Researcher: The target is a SpoIIAA-like protein from Flavobacteriaceae, possibly one domain of it. Where does the nanobody sit?

Modeller: On a mostly helical patch that mixes hydrophobic side chains with lysines. Structures and outcomes here are computed rather than measured, so any predicted effect on binding may be mistaken.

Researcher: The target sequence is: MCVINKWESEGFIYEASGIVTTDEIIEATEAFYNVPEGFVPRYQIVNALKVEDIYYNPVELVNIAADDLAFSRKYPEMKIALIAKEGPVMDNMMKYLKISWAINNAWEFRVFSSLDAARDWLGLIPA

The starting nanobody is: QVQLQESGGGLVQAGGSLRLSCAASGNTISDLDMGWYRQAPGKEREFVAAILVDGFPFYADSVKGRFTISRDNAKNTVYLQMNSLKPEDTAVYYCASLDYRYWGQGTQVTVSS

A model of the two together, with the target as the first chain:
């Protein structure tokens, strides 16, 4: 277990490790939805490079995507970067990405294998 | 190139059923994630249902339990079974690939009271 979340100057980052459960994902999502007063986030980073396994069924991915769509009405210009190593965690993130593309056409979703690649896509790494 | 053609729309009374078909031509769609979207007059296009390449289906909350998406790769076709239809289901229904590259022309579904 370990889902650590924090606000950055322009966005939000989740950092997780070990074995991740449904309850931990729900808590992290709720933290993102509780945007500080006056803050307008541009992105969310989900850094799962240290995650060994995720235990929840695909229906939970659909529920998360539906909640994201409802939230996107307030923040319609959002970029979501999902970061994992190749394997079961990456497969799970790719399935979430496909579901999110179908359901939420307001936000941009991408999967990466490194934090640096994700931050480059977000424009957070100087040339 | 893939071309998508919807069929099966029409006028139906509330509580009734319709089955939409999306026939693909030009290339196979067996390796594409496919879905249905709908647009009512004056409203934005909204997601209805999708089926991934691995066969996993998922639905918008408004149609969950009433609509069923399926695919027949041998016929290069995707289906939407629509049961317990309501007047708010009235819309033009579009078949599409989930990457938004291929769209059908749409088929009208009208549900009367």
């Amino acid at each position: 277990m370990c889902v650590i979340n924090k606000w950055e100057s322009e966005g939000f980052i989740y950092e997780a490790s070990g074995i991740v459960t449904t309850d931990e994902i729900i808590e992290a999502t709720e933290a993102f939805y509780n945007v500080p007063e006056g803050f307008v986030p541009r992105y969310q980073i989900v850094n799962a490079l240290k995650v060994e396994d995720i235990y929840y069924n695909p229906v939970e991915l659909v529920n998360i995507a539906a909640d994201d769509l409802a939230f996107s009405r307030k923040y319609p210009e959002m970029k979501i970067a999902l970061i994992a190593k190749e394997g079961p965690v990456m497969d799970n993130m790719m399935k979430y990405l496909k579901i999110s593309w179908a359901i939420n056409n307001a936000w941009e979703f991408r999967v990466f294998s490194s934090l640096d690649a994700a931050r480059d896509w977000l424009g957070l790494i100087p040339a | 190139q893939v071309q998508l053609q919807e069929s099966g729309g029409g006028l139906v009374q509330a509580g009734g059923s319709l089955r939409l078909s999306c026939a693909a031509s030009g290339n196979t769609i067996s390796d594409l994630d496919m879905g249905w979207y709908r647009q009512a007059p004056g409203k934005e296009r909204e997601f209805v249902a999708a089926i991934l390449v691995d066969g996993f289906p998922f639905y918008a909350d408004s149609v969950k339990g009433r609509f069923t998406i399926s695919r027949d790769n041998a016929k290069n076709t995707v289906y939407l079974q629509m049961n317990s239809l309501k007047p708010e289901d009235t819309a033009v229904y579009y078949c599409a690939s989930l990457d938004y590259r291929y769209w059908g022309q749409g088929t009208q579904v009208t549900v009367s009271s």

Numbering is sequential along each chain, with no antibody scheme, and the best design so far is the reference. Round one is p.Asp33Pro/p.Leu98Ile in the nanobody. What do those residues touch?

Modeller: Asp33 in CDR1 forms a salt bridge with target Lys98, and Leu98 in CDR3 rests on target Ala102. By the model, the variant is much less likely to bind, and it has no reliable placement. Losing the charge pair could explain that, but two simultaneous replacements leave the cause open.

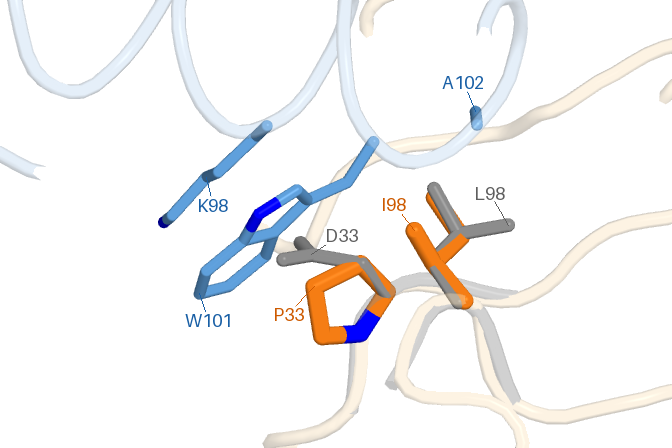
Overlay of p.Asp33Pro/p.Leu98Ile on the reference pose near target Lys98, Trp101 and Ala102, with old side chains gray, new ones orange and target residues blue. Dashes in these pictures mark polar contacts in a single prediction; the text counts only contacts that most of the models share.

Researcher: What about p.Phe56Leu?

Modeller: Phe56 in CDR2 lies against target Pro58 and Val62. Predicted binding becomes far less likely, with no dependable pose. Leucine is hydrophobic too, but may lack the broad face needed to cover both residues.

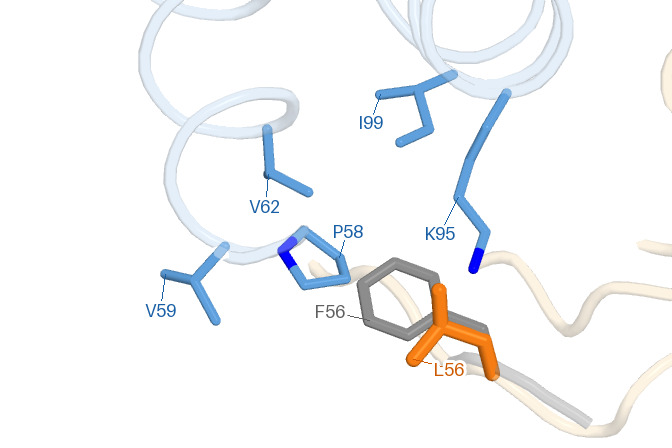
Overlay of p.Phe56Leu on the reference pose near target Pro58 and Val62.

Researcher: And p.Phe56Thr?

Modeller: This replaces the same ring over target Pro58 and Val62. The model finds it much less likely to bind and cannot place it convincingly. Threonine is short and partly polar, so it probably leaves that nonpolar surface uncovered.

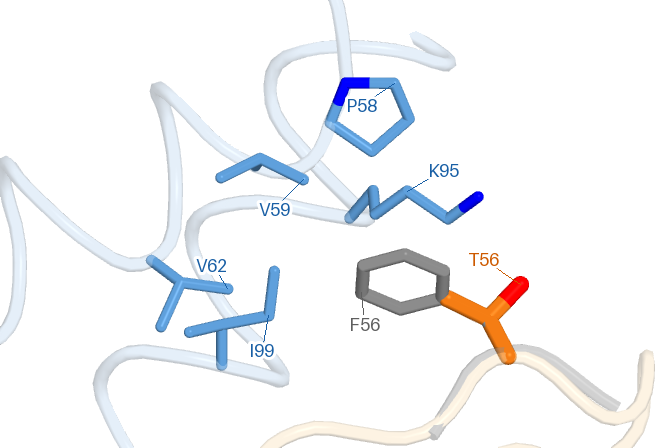
Overlay of p.Phe56Thr on the reference pose near target Pro58 and Val62.

Researcher: How does p.Asp54Ser fare?

Modeller: Asp54 in CDR2 makes a salt bridge with target Lys95. The predicted chance of binding falls sharply, and the pose is uncertain. Serine can hydrogen-bond but carries no charge, which suggests that this lysine needs an acidic partner.

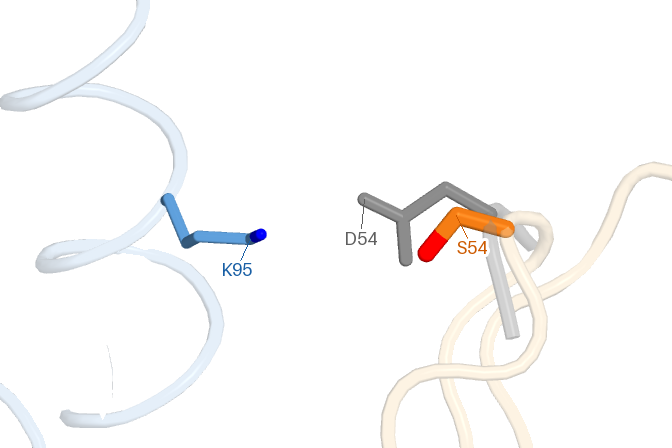
Overlay of p.Asp54Ser on the reference pose near target Lys95.

Researcher: Round five is p.Asp33Ser/p.Tyr100Asp.

Modeller: Asp33 pairs with target Lys98, while Tyr100 in CDR3 hydrogen-bonds to the backbone of target Trp101. The variant is far less likely to bind, by the model, and no trustworthy complex emerges. Serine cannot keep the salt bridge and aspartate lacks tyrosine's reach, so either might be responsible.

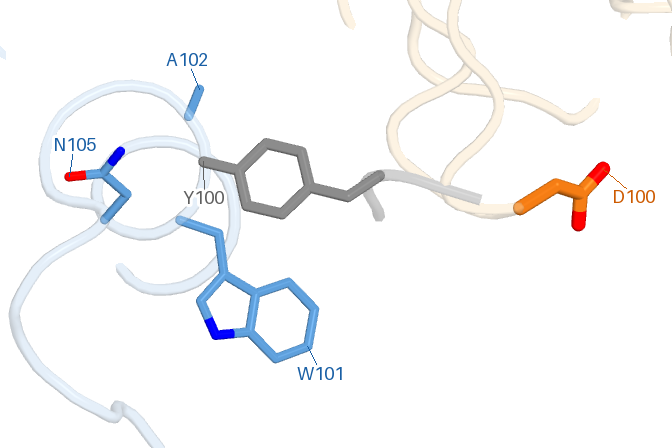
Overlay of p.Tyr100Asp on the reference pose near target Trp101, Ala102 and Asn105.

Researcher: What happens with p.Leu52Asp/p.Phe58Leu?

Modeller: Both are in CDR2. Leu52 leans on target Lys95, and Phe58 contacts target Val62, Ile99, Ala102 and Ile103. Binding is much less likely in the prediction, which gives no firm pose. An acid near a lysine can look attractive, but leucine probably touches its hydrocarbon stem. Shrinking the ring at 58 could equally be the problem.

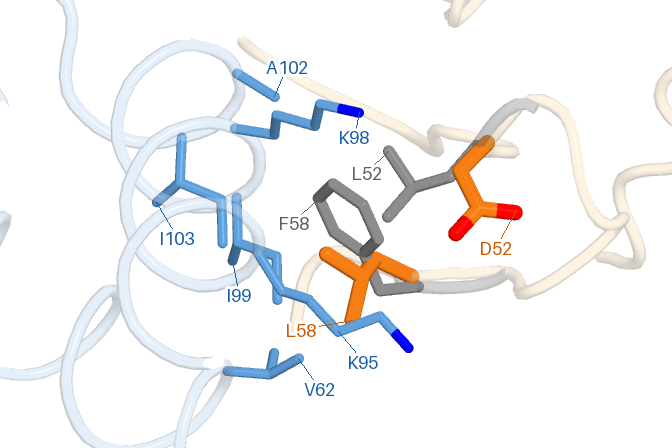
Overlay of p.Leu52Asp/p.Phe58Leu on the reference pose near target Val62, Lys95, Ile99 and Ile103.

Researcher: And p.Asp33Tyr?

Modeller: Here the partner of target Lys98 changes alone. The model rates binding far less likely and leaves the placement unresolved. An aromatic ring can pack along a lysine, but apparently does not substitute for the negative charge here. Its bulk may also interfere.

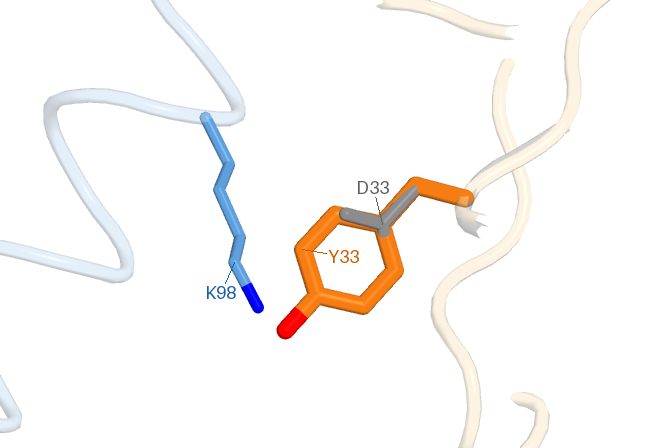
Overlay of p.Asp33Tyr on the reference pose near target Lys98.

Researcher: What does p.Phe58Gly do?

Modeller: It removes the side chain that covers target Val62, Ile99, Ala102 and Ile103. That design is predicted to be much less likely to bind, with no credible pose. Glycine presumably leaves a gap over the hydrophobic cluster and may loosen the backbone.

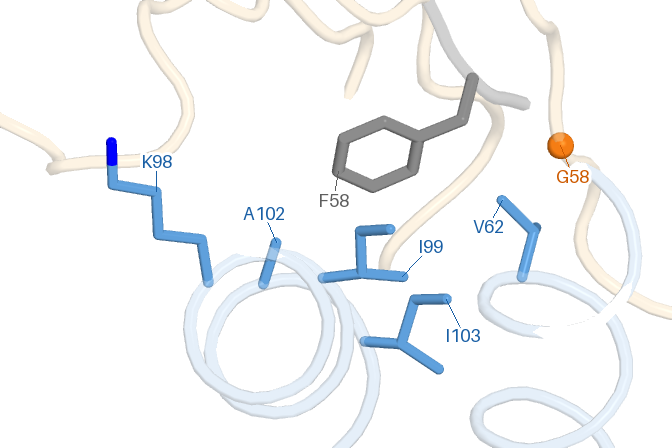
Close-up of p.Phe58Gly with target Val62, Ile99, Ala102 and Ile103.

Researcher: And p.Phe58Ile?

Modeller: The ring on that same cluster becomes a branched aliphatic group. Modelled binding is far less likely, and the orientation stays in doubt. Hydrophobicity alone seems insufficient, perhaps because spanning the cluster takes phenylalanine's size and flat shape.

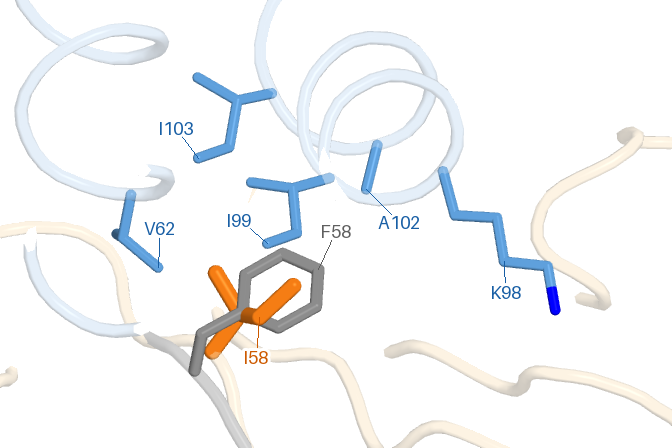
Overlay of p.Phe58Ile on the reference pose near target Val62, Ile99, Ala102 and Ile103.

Researcher: Round ten is p.Leu52Phe/p.Tyr100Phe.

Modeller: Leu52 touches target Lys95, and Tyr100 bonds to the target's Trp101 backbone. By the model, this pair makes binding much less likely, without a clear pose. The ring at 52 may crowd the lysine, while position 100 loses its hydroxyl, and the two effects cannot be separated.

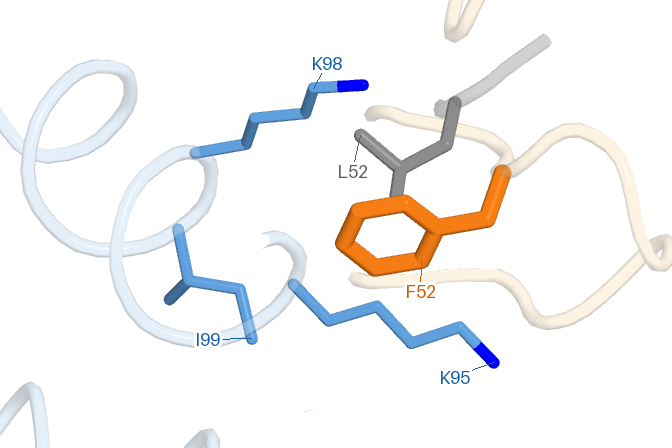
Close-up of p.Leu52Phe with target Lys95, Lys98 and Ile99.

Researcher: What about p.Phe56Asn?

Modeller: Phe56 still covers target Pro58 and Val62. With asparagine, the predicted likelihood of binding drops steeply and no placement is convincing. A small polar amide probably suits those side chains poorly. Like leucine and threonine, it lacks the ring's surface.

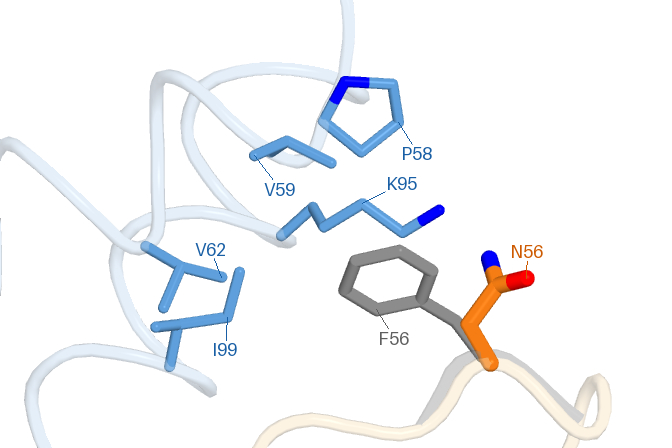
Overlay of p.Phe56Asn on the reference pose near target Pro58 and Val62.

Researcher: And p.Leu98Ile by itself?

Modeller: Leu98 contacts target Ala102. This variant is more likely to bind, by the model, and becomes the reference. Ile98 keeps that contact and adds packing against target Lys98. Branching closer to the backbone may put its bulk nearer the lysine's stem. This also points to the proline as the trouble in round one.

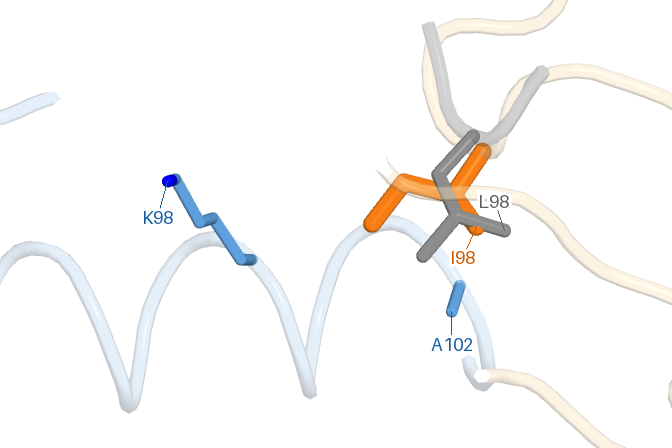
Close-up of p.Leu98Ile with target Lys98 and Ala102.

Researcher: How does p.Phe56Val/p.Phe58Leu compare?

Modeller: In this reference, Phe56 touches target Lys95 as well as Pro58 and Val62, and Phe58 covers target Val62, Ile99, Ala102 and Ile103. The model makes the variant far less likely to bind, with no secure pose. Both side chains shrink, so lost hydrophobic coverage is plausible, though neither can be singled out.

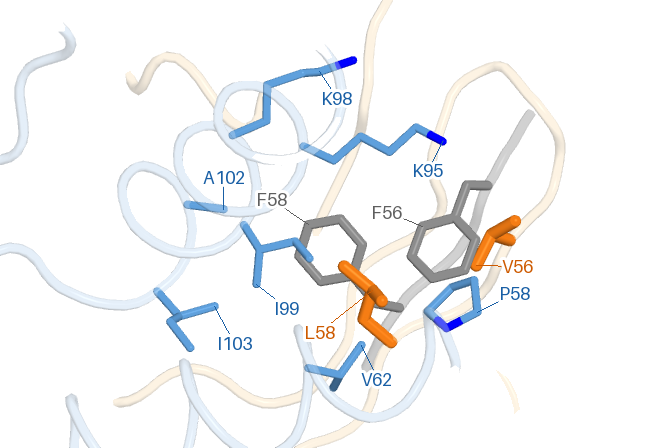
Close-up of p.Phe56Val/p.Phe58Leu with target Pro58, Val62, Lys95, Ile99 and Ile103.

Researcher: And p.Leu52Ile?

Modeller: Leu52 rests against target Lys95. Its isomer leaves predicted binding much less likely and the pose undetermined. Size and hydrophobicity hardly change, so the fit here probably depends on leucine's shape.

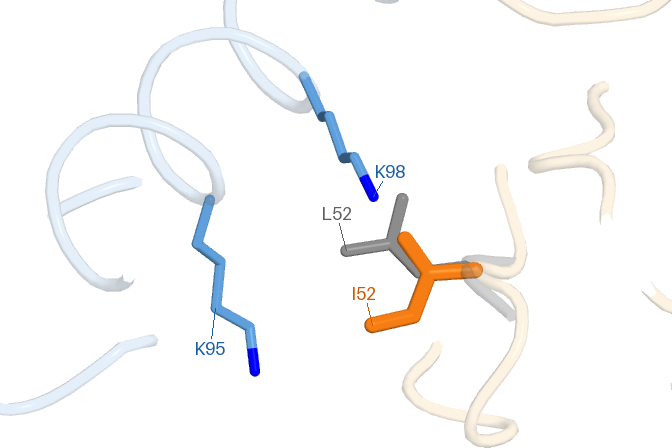
Overlay of p.Leu52Ile on the reference pose near target Lys95 and Lys98.

Researcher: Round fifteen is p.Pro57Thr/p.Arg101Gly.

Modeller: Neither Pro57 in CDR2 nor Arg101 in CDR3 touches the target consistently. Binding comes out more likely in the model, so both replacements enter the reference. The new residues make no lasting contact either, and Ile98 loses its packing on target Lys98. The contacts do not explain the gain. Altered loop flexibility or less positive charge near the target's lysines might contribute.

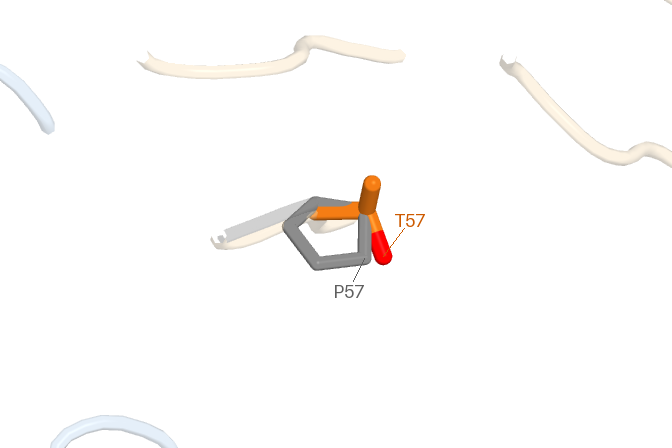
Close-up of p.Pro57Thr, with no target residue near enough to be drawn.

Researcher: What about p.Asp33Pro alone?

Modeller: Asp33 now packs against target Lys98 besides forming the salt bridge. The variant is much less likely to bind, the model says, and lacks a reliable pose. Proline constrains the backbone, but every replacement tried here removes the charge, making that the simplest shared explanation.

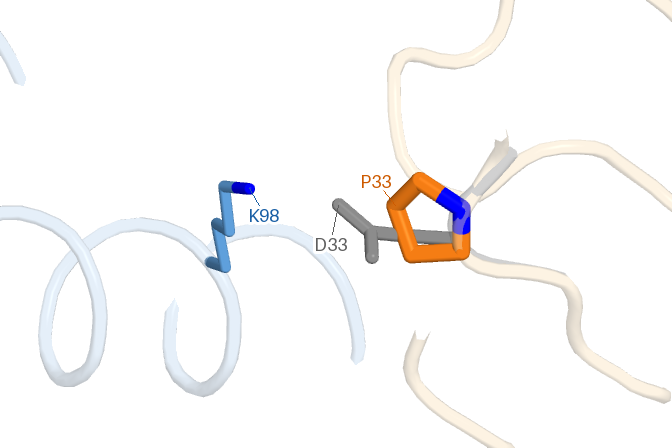
Overlay of p.Asp33Pro on the reference pose near target Lys98.

Researcher: And p.Asp99Val/p.Tyr100Thr?

Modeller: In CDR3, Asp99 lies against target Trp101, while Tyr100 no longer has a persistent contact. The prediction makes this design more likely to bind, and it becomes the reference. Val99 touches target Lys98 and Trp101, Ile98 regains target Lys98, and Thr100 makes no regular contact. Valine plausibly suits the indole ring and lysine stem better than aspartate does, although the credit belongs to the pair.

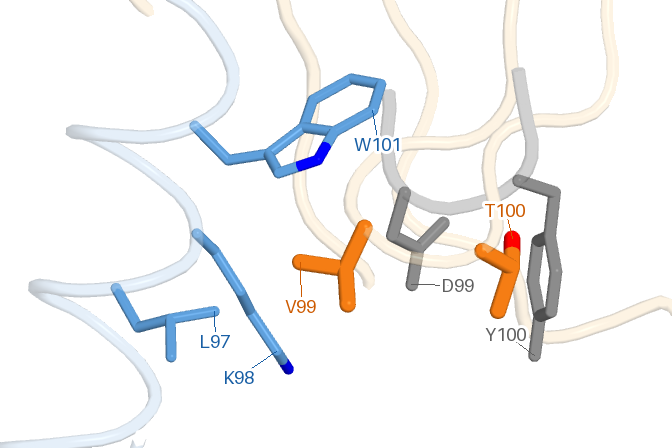
Close-up of p.Asp99Val/p.Tyr100Thr with target Leu97, Lys98 and Trp101.

Researcher: What does p.Ile98Leu do in that setting?

Modeller: It restores the original residue where Ile98 now touches target Lys98, Trp101 and Ala102. By the model, binding is far less likely. Leucine keeps only the Ala102 contact, supporting the idea that isoleucine's branching fits this surface better.

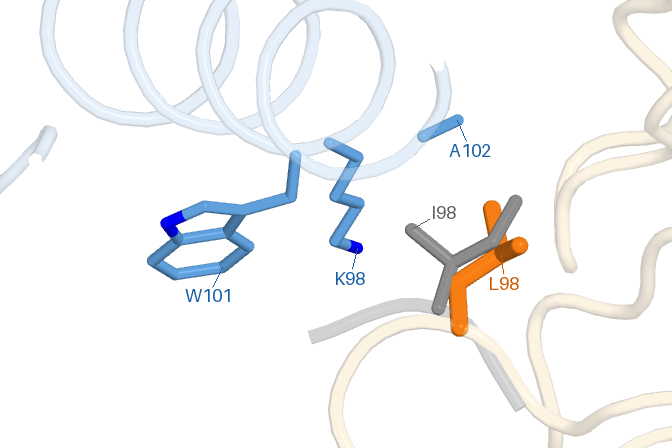
Close-up of p.Ile98Leu with target Lys98, Trp101 and Ala102.

Researcher: Which design is best overall?

Modeller: The one from round seventeen, carrying p.Pro57Thr/p.Leu98Ile/p.Asp99Val/p.Tyr100Thr/p.Arg101Gly. By the model, it is much more likely to bind than the starting nanobody, though confidence in its interface is only moderate.

Its sequence is: QVQLQESGGGLVQAGGSLRLSCAASGNTISDLDMGWYRQAPGKEREFVAAILVDGFTFYADSVKGRFTISRDNAKNTVYLQMNSLKPEDTAVYYCASIVTGYWGQGTQVTVSS

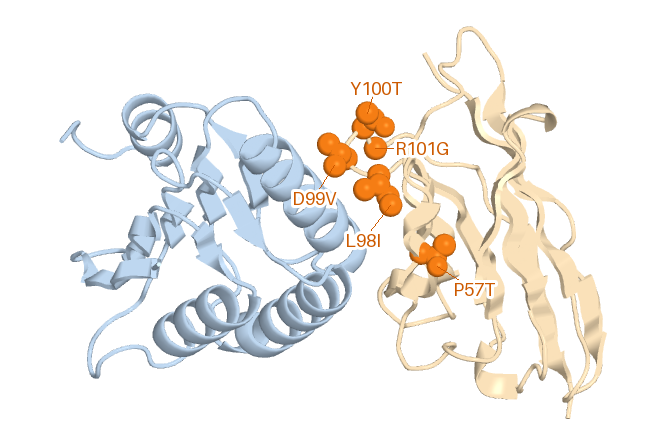
The whole final complex, with the target pale blue, the binder pale orange and side chains that differ from the start as orange spheres.

Researcher: So what does this target want from a binder?

Modeller: The predictions favor acids at binder positions 33 and 54, paired with target Lys98 and Lys95. They favor phenylalanines at 56 and 58 over the target's hydrophobic surface of Pro58, Val62, Ile99, Ala102 and Ile103, and leucine at 52 against target Lys95. In CDR3, they prefer isoleucine at 98 against target Lys98, Trp101 and Ala102, with Val99 beside it, tested only together with Thr100.

The binder's framework also takes part, though these residues are never varied: Tyr37 hydrogen-bonds to the backbone of target Ala102, and Phe47 covers target Ala102 and Ile103. Binder positions 57, 100 and 101 appear to have room for change. The predictions argue against neutralizing either acid, shrinking either CDR2 ring, or treating leucine and isoleucine as interchangeable.